The target is a protein from Flammeovirga that contains an RNA polymerase alpha subunit C-terminal domain. The sequence used here may represent just one domain of it.

Target sequence: MLEYSKIILKKVSFDRHLFLKELRKSLGILSINEVLSLRSWGKITFPKFAFMIQNECNKQISTYALVG

Starting nanobody (VHH) sequence: QVQLQESGGGLVQAGGSLRLSCAASGSVSSDAVTTWYRQAPGKQREWVATMFPGGPTAYASSVEGRFTLSRDNAKNTVYLQMNSLKPEDTAVYYCNLRQRGVRYWGQGTQVTVSS

The predicted pose of the binder on its target:
């Protein structure tokens, strides 16, 4: 799932809105360890989207922390 | 079973610093996840920061760059260093430890930031 998500995000990186849409879809299905990996990889791979990636990944992390 | 004890809260002027401690005792797993929350009067509990076992951290945007998590594995203690404190950081701070699907809560420590 993580490797598939990386492929999709690369393909849509030309458009901020589409990137955000696909990022949110990926975060909905990834495990927490995959979210941490995606955050690190995404910030390096797409520096123009680094703030967006951090915010969306951290929102998912906060949800994991709240739900038992 | 795990017991958590927060400490390090207090009264501080704006711009000041505090370090909160979340000390865990009992059977702490190496895969434990530690999270800080805070709750101000009349507001919903707010996620502050999370530390994962391997070292990764995440912070709420309202505290990023000002708050830093660290860990002393020998003491089973996670620290929250809070710098550049603002009156809006005033709250009771709770630590939570999650391991093997079970959550443990501390009693909370009051942080008050005066202007």

The modelled site is mostly helical. It includes the target's hydrophobic Ile32, Leu36, Ile61 and Tyr64, its polar Arg39, Gln54, Asn55, Asn58 and Ser62, and the end of its chain, from Ala65 to Gly68. The starting nanobody meets this surface with its CDR2 and CDR3 loops and with framework residues Tyr37, Trp47 and Glu64.

Every structure and every effect on binding described here comes from computation, not from experiment. Numbering runs sequentially along each chain rather than by an antibody scheme. Target residues are marked as such, and all others belong to the nanobody. Each mutant is made from, and compared with, the running best, which at first is the starting design.

Q: What does V33I/F52Y, in CDR1 and CDR2, do to the starting design?

A: It is predicted to bind far worse. Val33 has no steady contact, while Phe52 rests against target Ile32, Leu36, Ile61 and Tyr64. The mutant cannot be placed reliably on the target. Tyrosine adds a hydroxyl that may be costly to bury in that hydrophobic patch, though the larger Ile33 could also contribute.

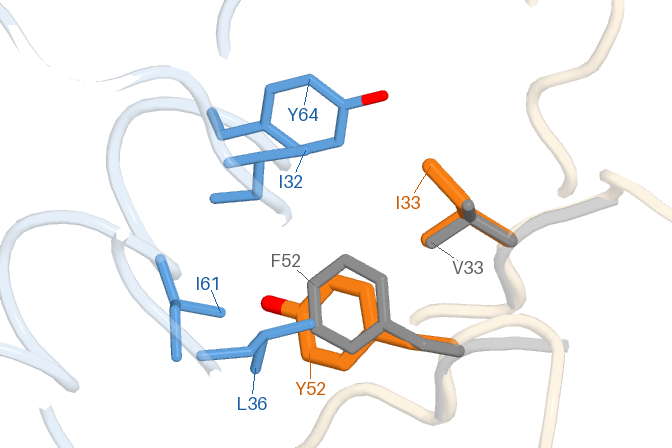
F52Y and V33I are laid onto the earlier pose near target Ile32, Leu36, Ile61 and Tyr64, with old side chains gray, new ones orange and target residues blue. Throughout, dashed lines are the polar contacts of just the one model drawn; the discussion ignores those that don't recur across predictions.

Q: How does the CDR2 swap P56A fare?

A: It comes out about level in the prediction and is not kept. Both proline and alanine lie against target Leu36, which suggests that a small nonpolar side chain is enough here and that proline's ring is dispensable.

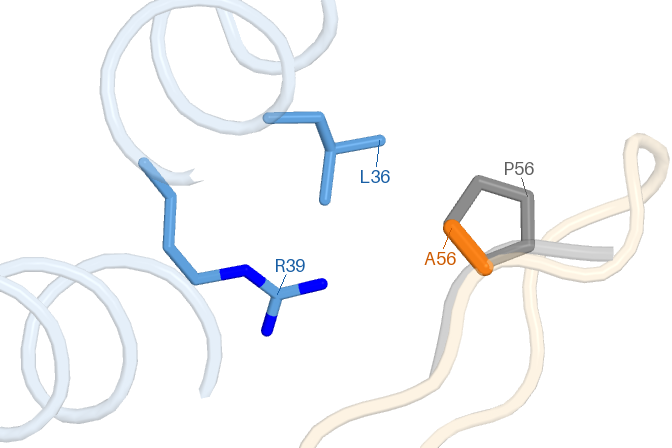
P56A is shown with target Leu36 and Arg39.

Q: What about T57D, one residue along?

A: This mutant underperforms badly in silico. Thr57 hydrogen-bonds through its backbone to target Arg39, but with aspartate no dependable binding arrangement emerges. An acid near an arginine might look attractive, yet the original bond does not use the side chain at position 57. The contacts alone do not explain the loss.

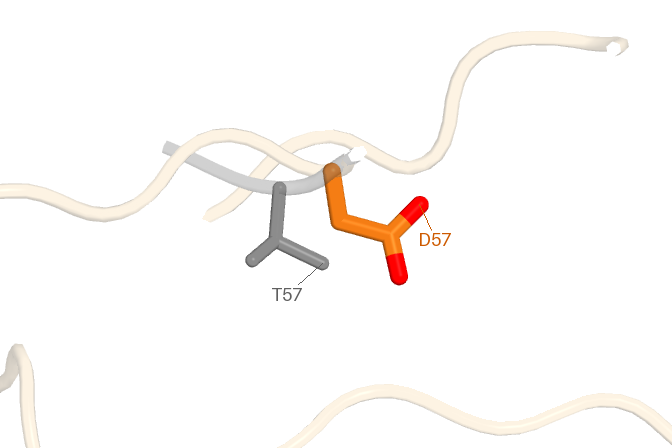
T57D is shown with no target residue close enough to be drawn.

Q: What happens with R98K/R103H in CDR3?

A: The pair comes out ahead in the prediction and becomes the running best. Arg98 hydrogen-bonds to the backbone of target Tyr64 and Val67, and Lys98 does the same. Arg103 bonds to the backbone of target Ala65 and Val67, of which His103 keeps the latter. Neither new residue retains the arginines' packing against target Gly68.

Hydrogen-bond donors suit the end of a helix, where backbone carbonyls lack their usual partners. Still, the thinner set of contacts does not explain the gain, and neither swap can be credited alone.

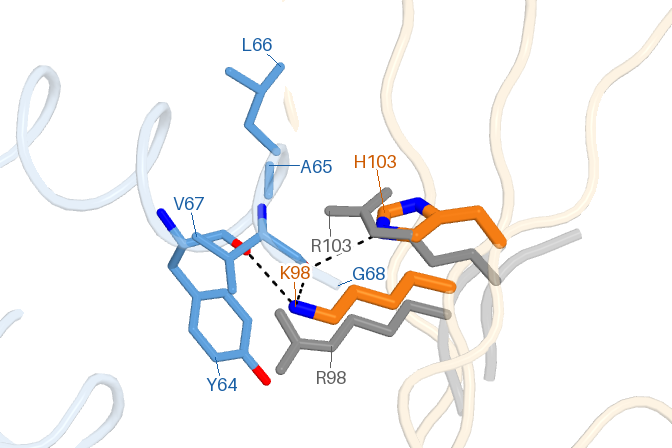
R98K and R103H appear beside target Tyr64 through Gly68.

Q: How does T35Y/G101S, in CDR1 and CDR3, compare?

A: It falls far behind in the prediction. Thr35 only grazes target Ala65, as Gly101 does target Gly68, and the mutant has no trustworthy placement. There may be too little room for a tyrosine ring, or the loop may need glycine's flexibility.

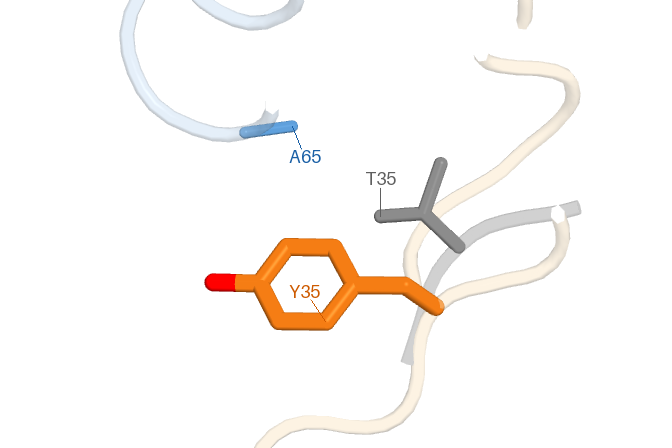
T35Y is shown next to target Ala65.

Q: What comes of V33F/T57E, in CDR1 and CDR2?

A: Predicted binding is much worse. In the running best, Val33 brushes target Tyr64 and the Thr57 backbone bonds to target Arg39, whereas the mutant's position is uncertain. The result echoes T57D and may reflect a poor fit for acids at position 57, but the bulky Phe33 is another possible cause.

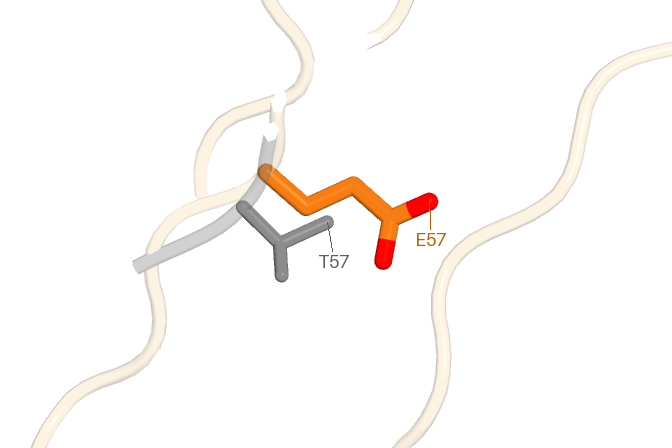
T57E appears without target residues, as none is near enough to be drawn.

Q: Where does T50S/G101L, in CDR2 and CDR3, land?

A: It lands well behind in the prediction. Thr50 lightly touches target Ile61 and Ala65, and Gly101 skims target Gly68. No reliable complex is modelled after the swaps. Serine removes a methyl group beside a nonpolar surface, while leucine adds bulk and restricts the loop, and either could matter.

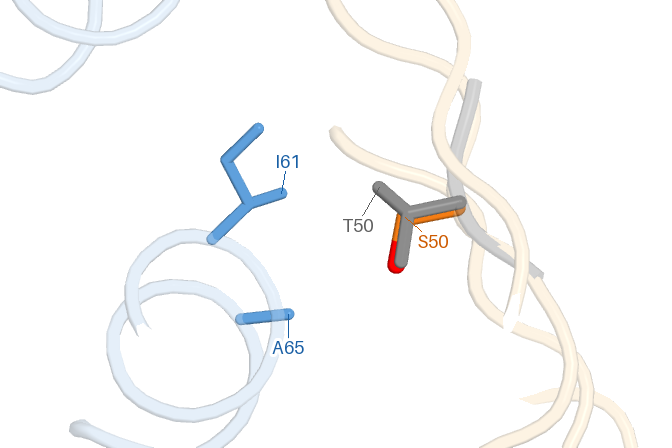
T50S is shown with target Ile61 and Ala65.

Q: What does F52L/R100D, in CDR2 and CDR3, do?

A: It is predicted to bind far better, and both swaps are carried forward. Leu52 meets the same patch as Phe52, formed by target Ile32, Leu36, Ile61 and Tyr64. Nearby, Val33 now settles against target Ala65 and Thr50 against target Ile61 and Ala65, while Tyr37 loses its packing against target Leu66.

The smaller, still hydrophobic leucine may let its neighbours sit closer. Position 100 has no steady contact as arginine or aspartate, but reversing its charge could affect the loop or longer-range electrostatics, so the gain belongs to the pair.

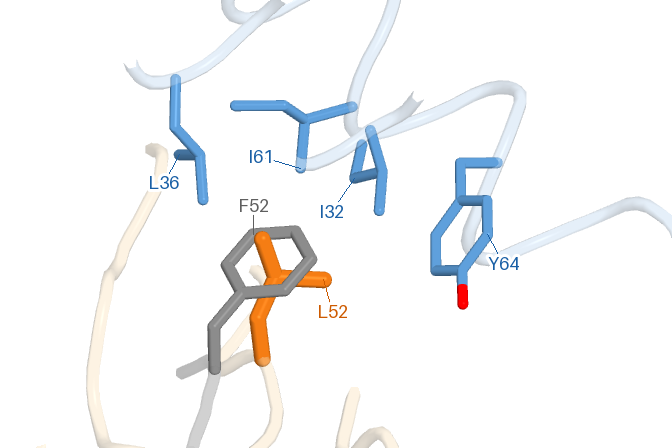
F52L is shown among target Ile32, Leu36, Ile61 and Tyr64.

Q: How does A58T/K98I, in CDR2 and CDR3, perform?

A: In silico, it underperforms by a wide margin. Ala58 nestles against target Asn58 and Ile61, while Lys98 bonds to the backbone of target Tyr64 and Val67 and touches target Ala65. The mutant's contacts are unresolved, but isoleucine's side chain cannot donate those bonds, and threonine may crowd the space that alanine fills.

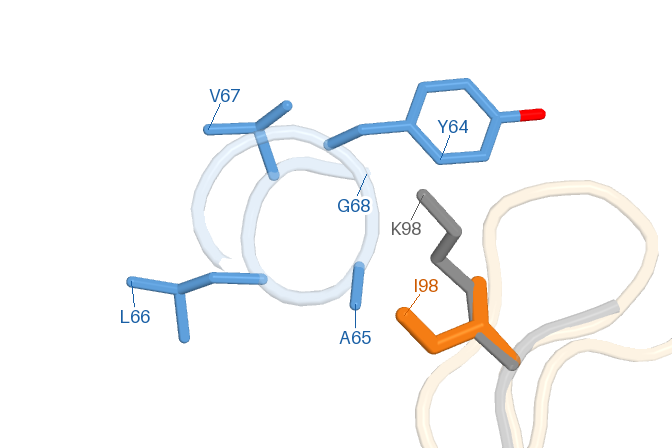
K98I is laid onto the earlier pose beside target Tyr64 through Gly68.

Q: What is the effect of L52Y/Y59F, both in CDR2?

A: The mutant comes out far behind in the prediction. Leu52 occupies the hydrophobic patch and the Tyr59 backbone bonds to target Asn58, but the swaps leave no convincing fit. Phenylalanine could in principle keep a backbone bond, so suspicion falls again on Tyr52, although it is not tested alone.

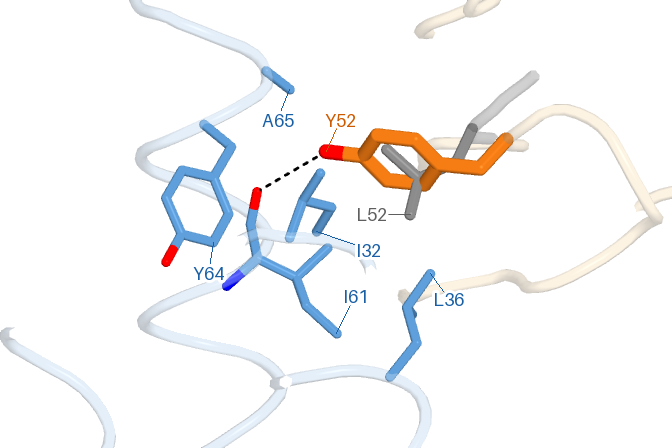
L52Y appears with target Ile32, Leu36, Ile61, Tyr64 and Ala65.

Q: And T57I/K98I, in CDR2 and CDR3?

A: It is predicted to bind much worse. Before the swaps, the Thr57 backbone bonds to target Arg39 and Lys98 to the backbone of target Tyr64 and Val67. Afterwards the nanobody cannot be positioned with confidence. Both swaps remove polar groups, and losing the donor at position 98 is a plausible cause.

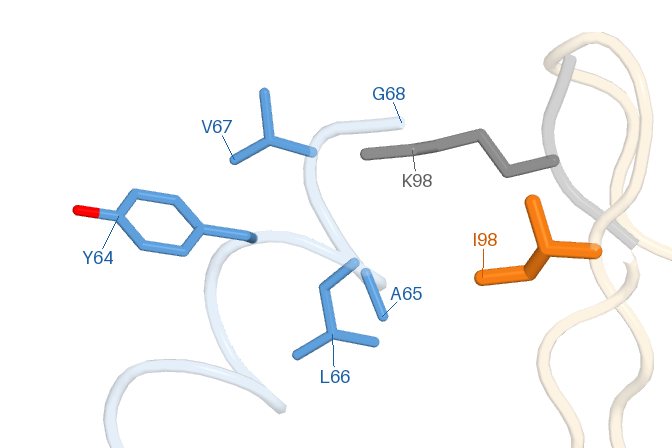
K98I is shown near target Tyr64 through Gly68.

Q: How do the adjacent CDR2 swaps A58S/Y59R fare?

A: Together they underperform heavily in silico. Ala58 lies against target Asn58 and Ile61, and the Tyr59 backbone bonds to that same asparagine. The mutant gives no dependable model of either contact. Serine brings a hydroxyl to a partly nonpolar spot, and arginine adds positive charge in the vicinity of target Arg39, so either may be unwelcome.

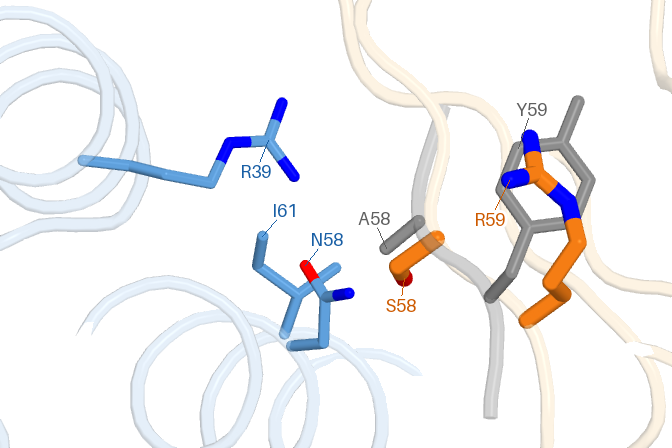
A58S and Y59R are shown with target Arg39, Asn58 and Ile61.

Q: What follows from P56L/Y59K, also in CDR2?

A: Predicted binding is far worse. Leu56 still touches target Leu36, and Lys59 keeps the backbone bond to target Asn58. The losses lie elsewhere: Thr50 no longer rests on target Ile61, and framework Glu64 loses its hydrogen bonds to target Gln54 and Asn58. Added bulk or charge may shift the interface even while the swapped residues keep their partners.

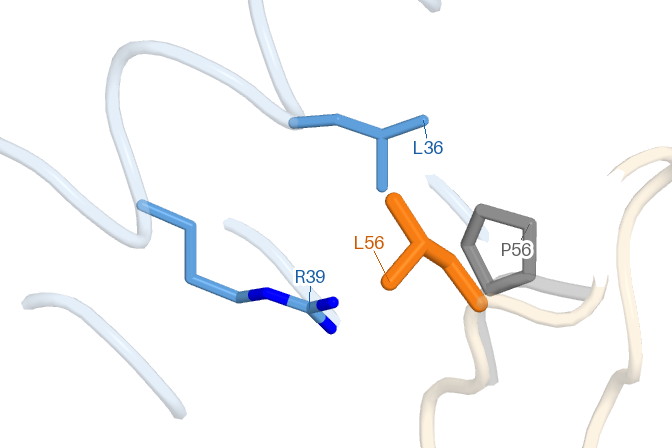
P56L appears beside target Leu36 and Arg39.

Q: What does the single CDR2 swap L52R do?

A: It puts the design far behind in the prediction. Leucine sits among target Ile32, Leu36, Ile61 and Tyr64, whereas arginine yields no reliable placement. Here the effect can be assigned to one position, and the likely reason is the cost of burying a long, charged side chain in a hydrophobic patch.

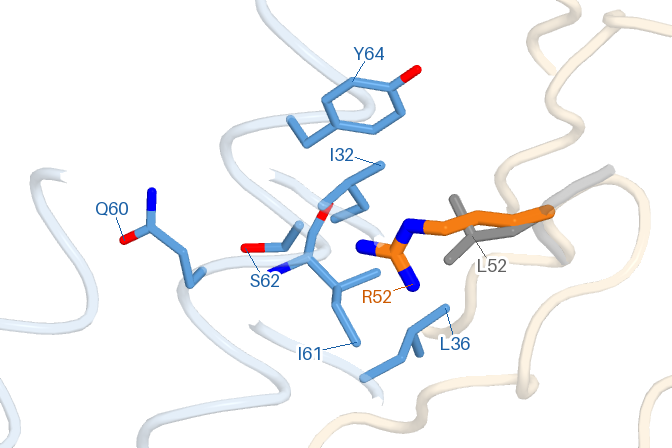
L52R is laid onto the earlier pose among target residues including Ile32, Leu36, Ile61 and Tyr64.

Q: What does the single CDR3 swap K98R do?

A: It outperforms the running best in silico and takes its place. Lys98 bonds to the backbone of target Tyr64 and Val67 and leans on target Ala65. The restored Arg98 bonds to the backbone of target Tyr64 and Ala65 instead, perhaps because its broad guanidinium group bridges neighbouring carbonyls well. This hints that lysine is not the source of the R98K/R103H gain, although F52L/R100D has since changed the setting.

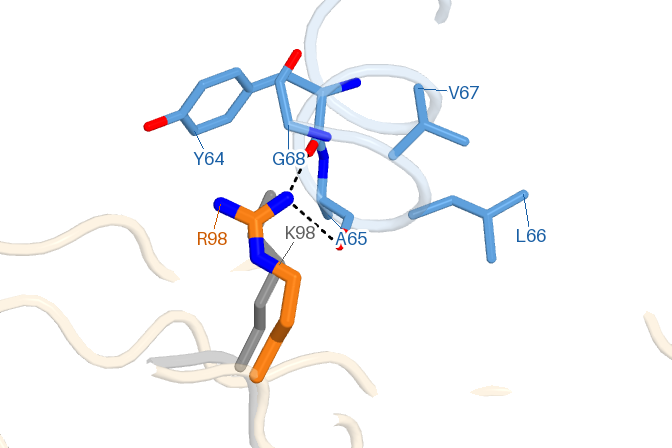
K98R is shown with target Tyr64 through Gly68.

Q: How does L52Y/R98S, in CDR2 and CDR3, compare?

A: It is predicted to bind far worse. Leu52 fills the hydrophobic patch and Arg98 bonds to the backbone of target Tyr64 and Ala65, but the mutant finds no well-defined position. Serine is probably too short to replace arginine's bonds. Every mutant with Tyr52 fares poorly, though always alongside another swap.

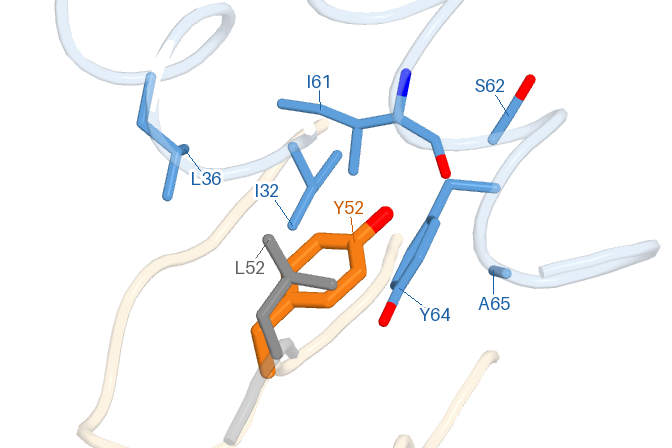
L52Y is laid onto the earlier pose near target Ile32, Leu36, Ile61, Ser62, Tyr64 and Ala65.

Q: What happens with P56I/H103R, in CDR2 and CDR3?

A: The pair greatly underperforms in silico. Ile56 keeps proline's contact with target Leu36. In the running best, His103 lies against target Leu66 and bonds to its backbone, and Arg103 does likewise. Arg98 gains contact with target Gly68, but packing is lost between Val33 and target Ala65, Thr50 and target Ile61, and Leu52 and target Ile32. One or both larger side chains may ease the nanobody away from the hydrophobic surface.

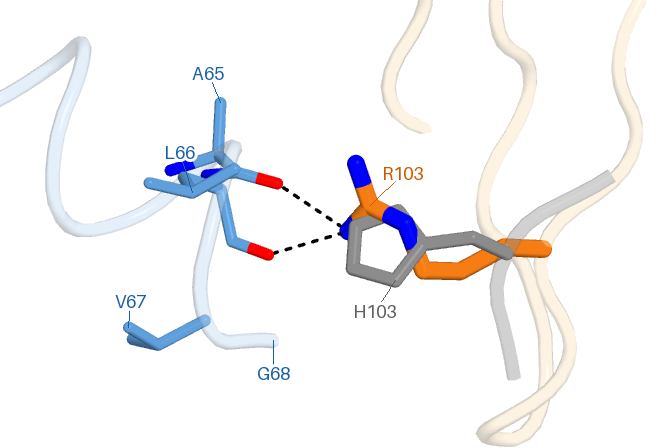
H103R appears beside target Ala65 through Gly68.

Q: Where does A58Q/R98I, in CDR2 and CDR3, leave the design?

A: Far behind, according to the prediction. Ala58 fits against target Asn58 and Ile61, and Arg98 bonds to the backbone of target Tyr64 and Ala65. The mutant's arrangement is too uncertain to read. Glutamine may be too large for its spot, and isoleucine offers no side-chain donor.

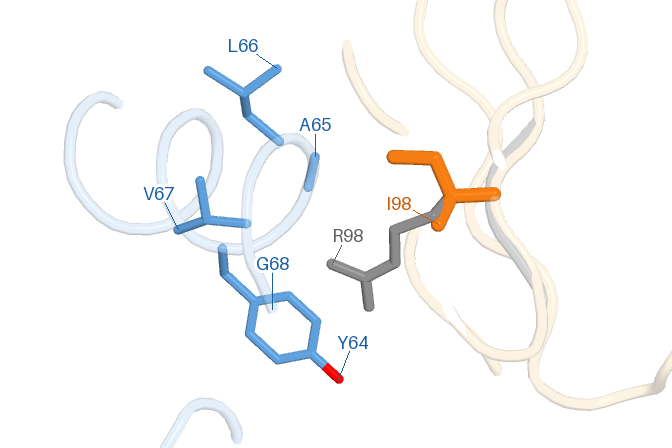
R98I is laid onto the earlier pose next to target Tyr64 through Gly68.

Q: How does the CDR2 pair P56H/A58S perform?

A: This mutant is predicted to bind much worse. Pro56 touches target Leu36 and Ala58 touches target Asn58 and Ile61, but no credible complex emerges with the replacements. Both make a compact nonpolar residue larger and more polar, which probably suits this surface poorly.

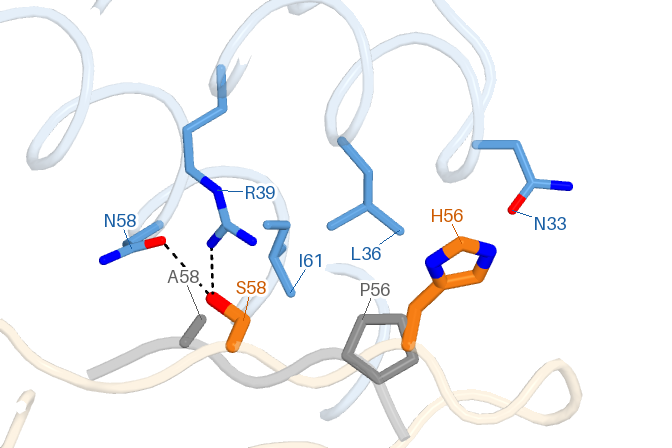
P56H and A58S are shown with target Asn33, Leu36, Arg39, Asn58 and Ile61.

The best design overall is the one produced by K98R. It differs from the start by F52L/R100D/R103H, with position 98 back at its original arginine. It is predicted to bind far better than the starting nanobody, and its interface is modelled with confidence.

Final sequence: QVQLQESGGGLVQAGGSLRLSCAASGSVSSDAVTTWYRQAPGKQREWVATMLPGGPTAYASSVEGRFTLSRDNAKNTVYLQMNSLKPEDTAVYYCNLRQDGVHYWGQGTQVTVSS

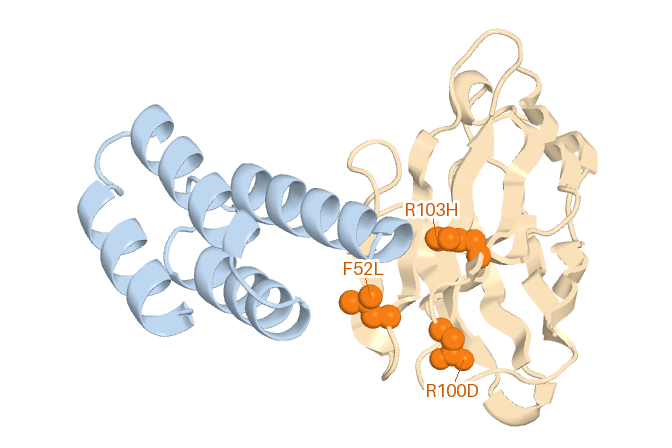
The whole final complex shows the target in pale blue and the nanobody in pale orange, with side chains that differ from the start as orange spheres.

Against this target, the predictions favor a medium-sized hydrophobic side chain at position 52, where leucine meets target Ile32, Leu36, Ile61 and Tyr64. Compact residues complete that surface: Val33 on target Ala65, Thr50 on target Ile61 and Ala65, Ala58 on target Asn58 and Ile61, and Pro56 on target Leu36, where alanine does about as well in the starting design.

They also favor hydrogen-bond donors facing the backbone at the target's C-terminal end. Arginine is preferred to lysine at position 98 in the final setting, and His103 engages target Leu66. Asp100 makes no steady contact and, like Leu52 and His103, arrives in a pair, so its own contribution is unknown. The modelled interface further includes backbone bonds from Thr57 to target Arg39 and from Tyr59 to target Asn58. In the framework, Trp47 rests on target Asn58 and Ser62, and Glu64 bonds to target Gln54 and Asn58.

The predictions most clearly disfavor arginine at position 52 and aspartate at position 57. With less certainty, because the evidence comes from paired swaps, they argue against tyrosine at 52, larger residues at 33, 56 or 58, replacing Tyr59 or Gly101, and giving up the long hydrogen-bond donor at 98.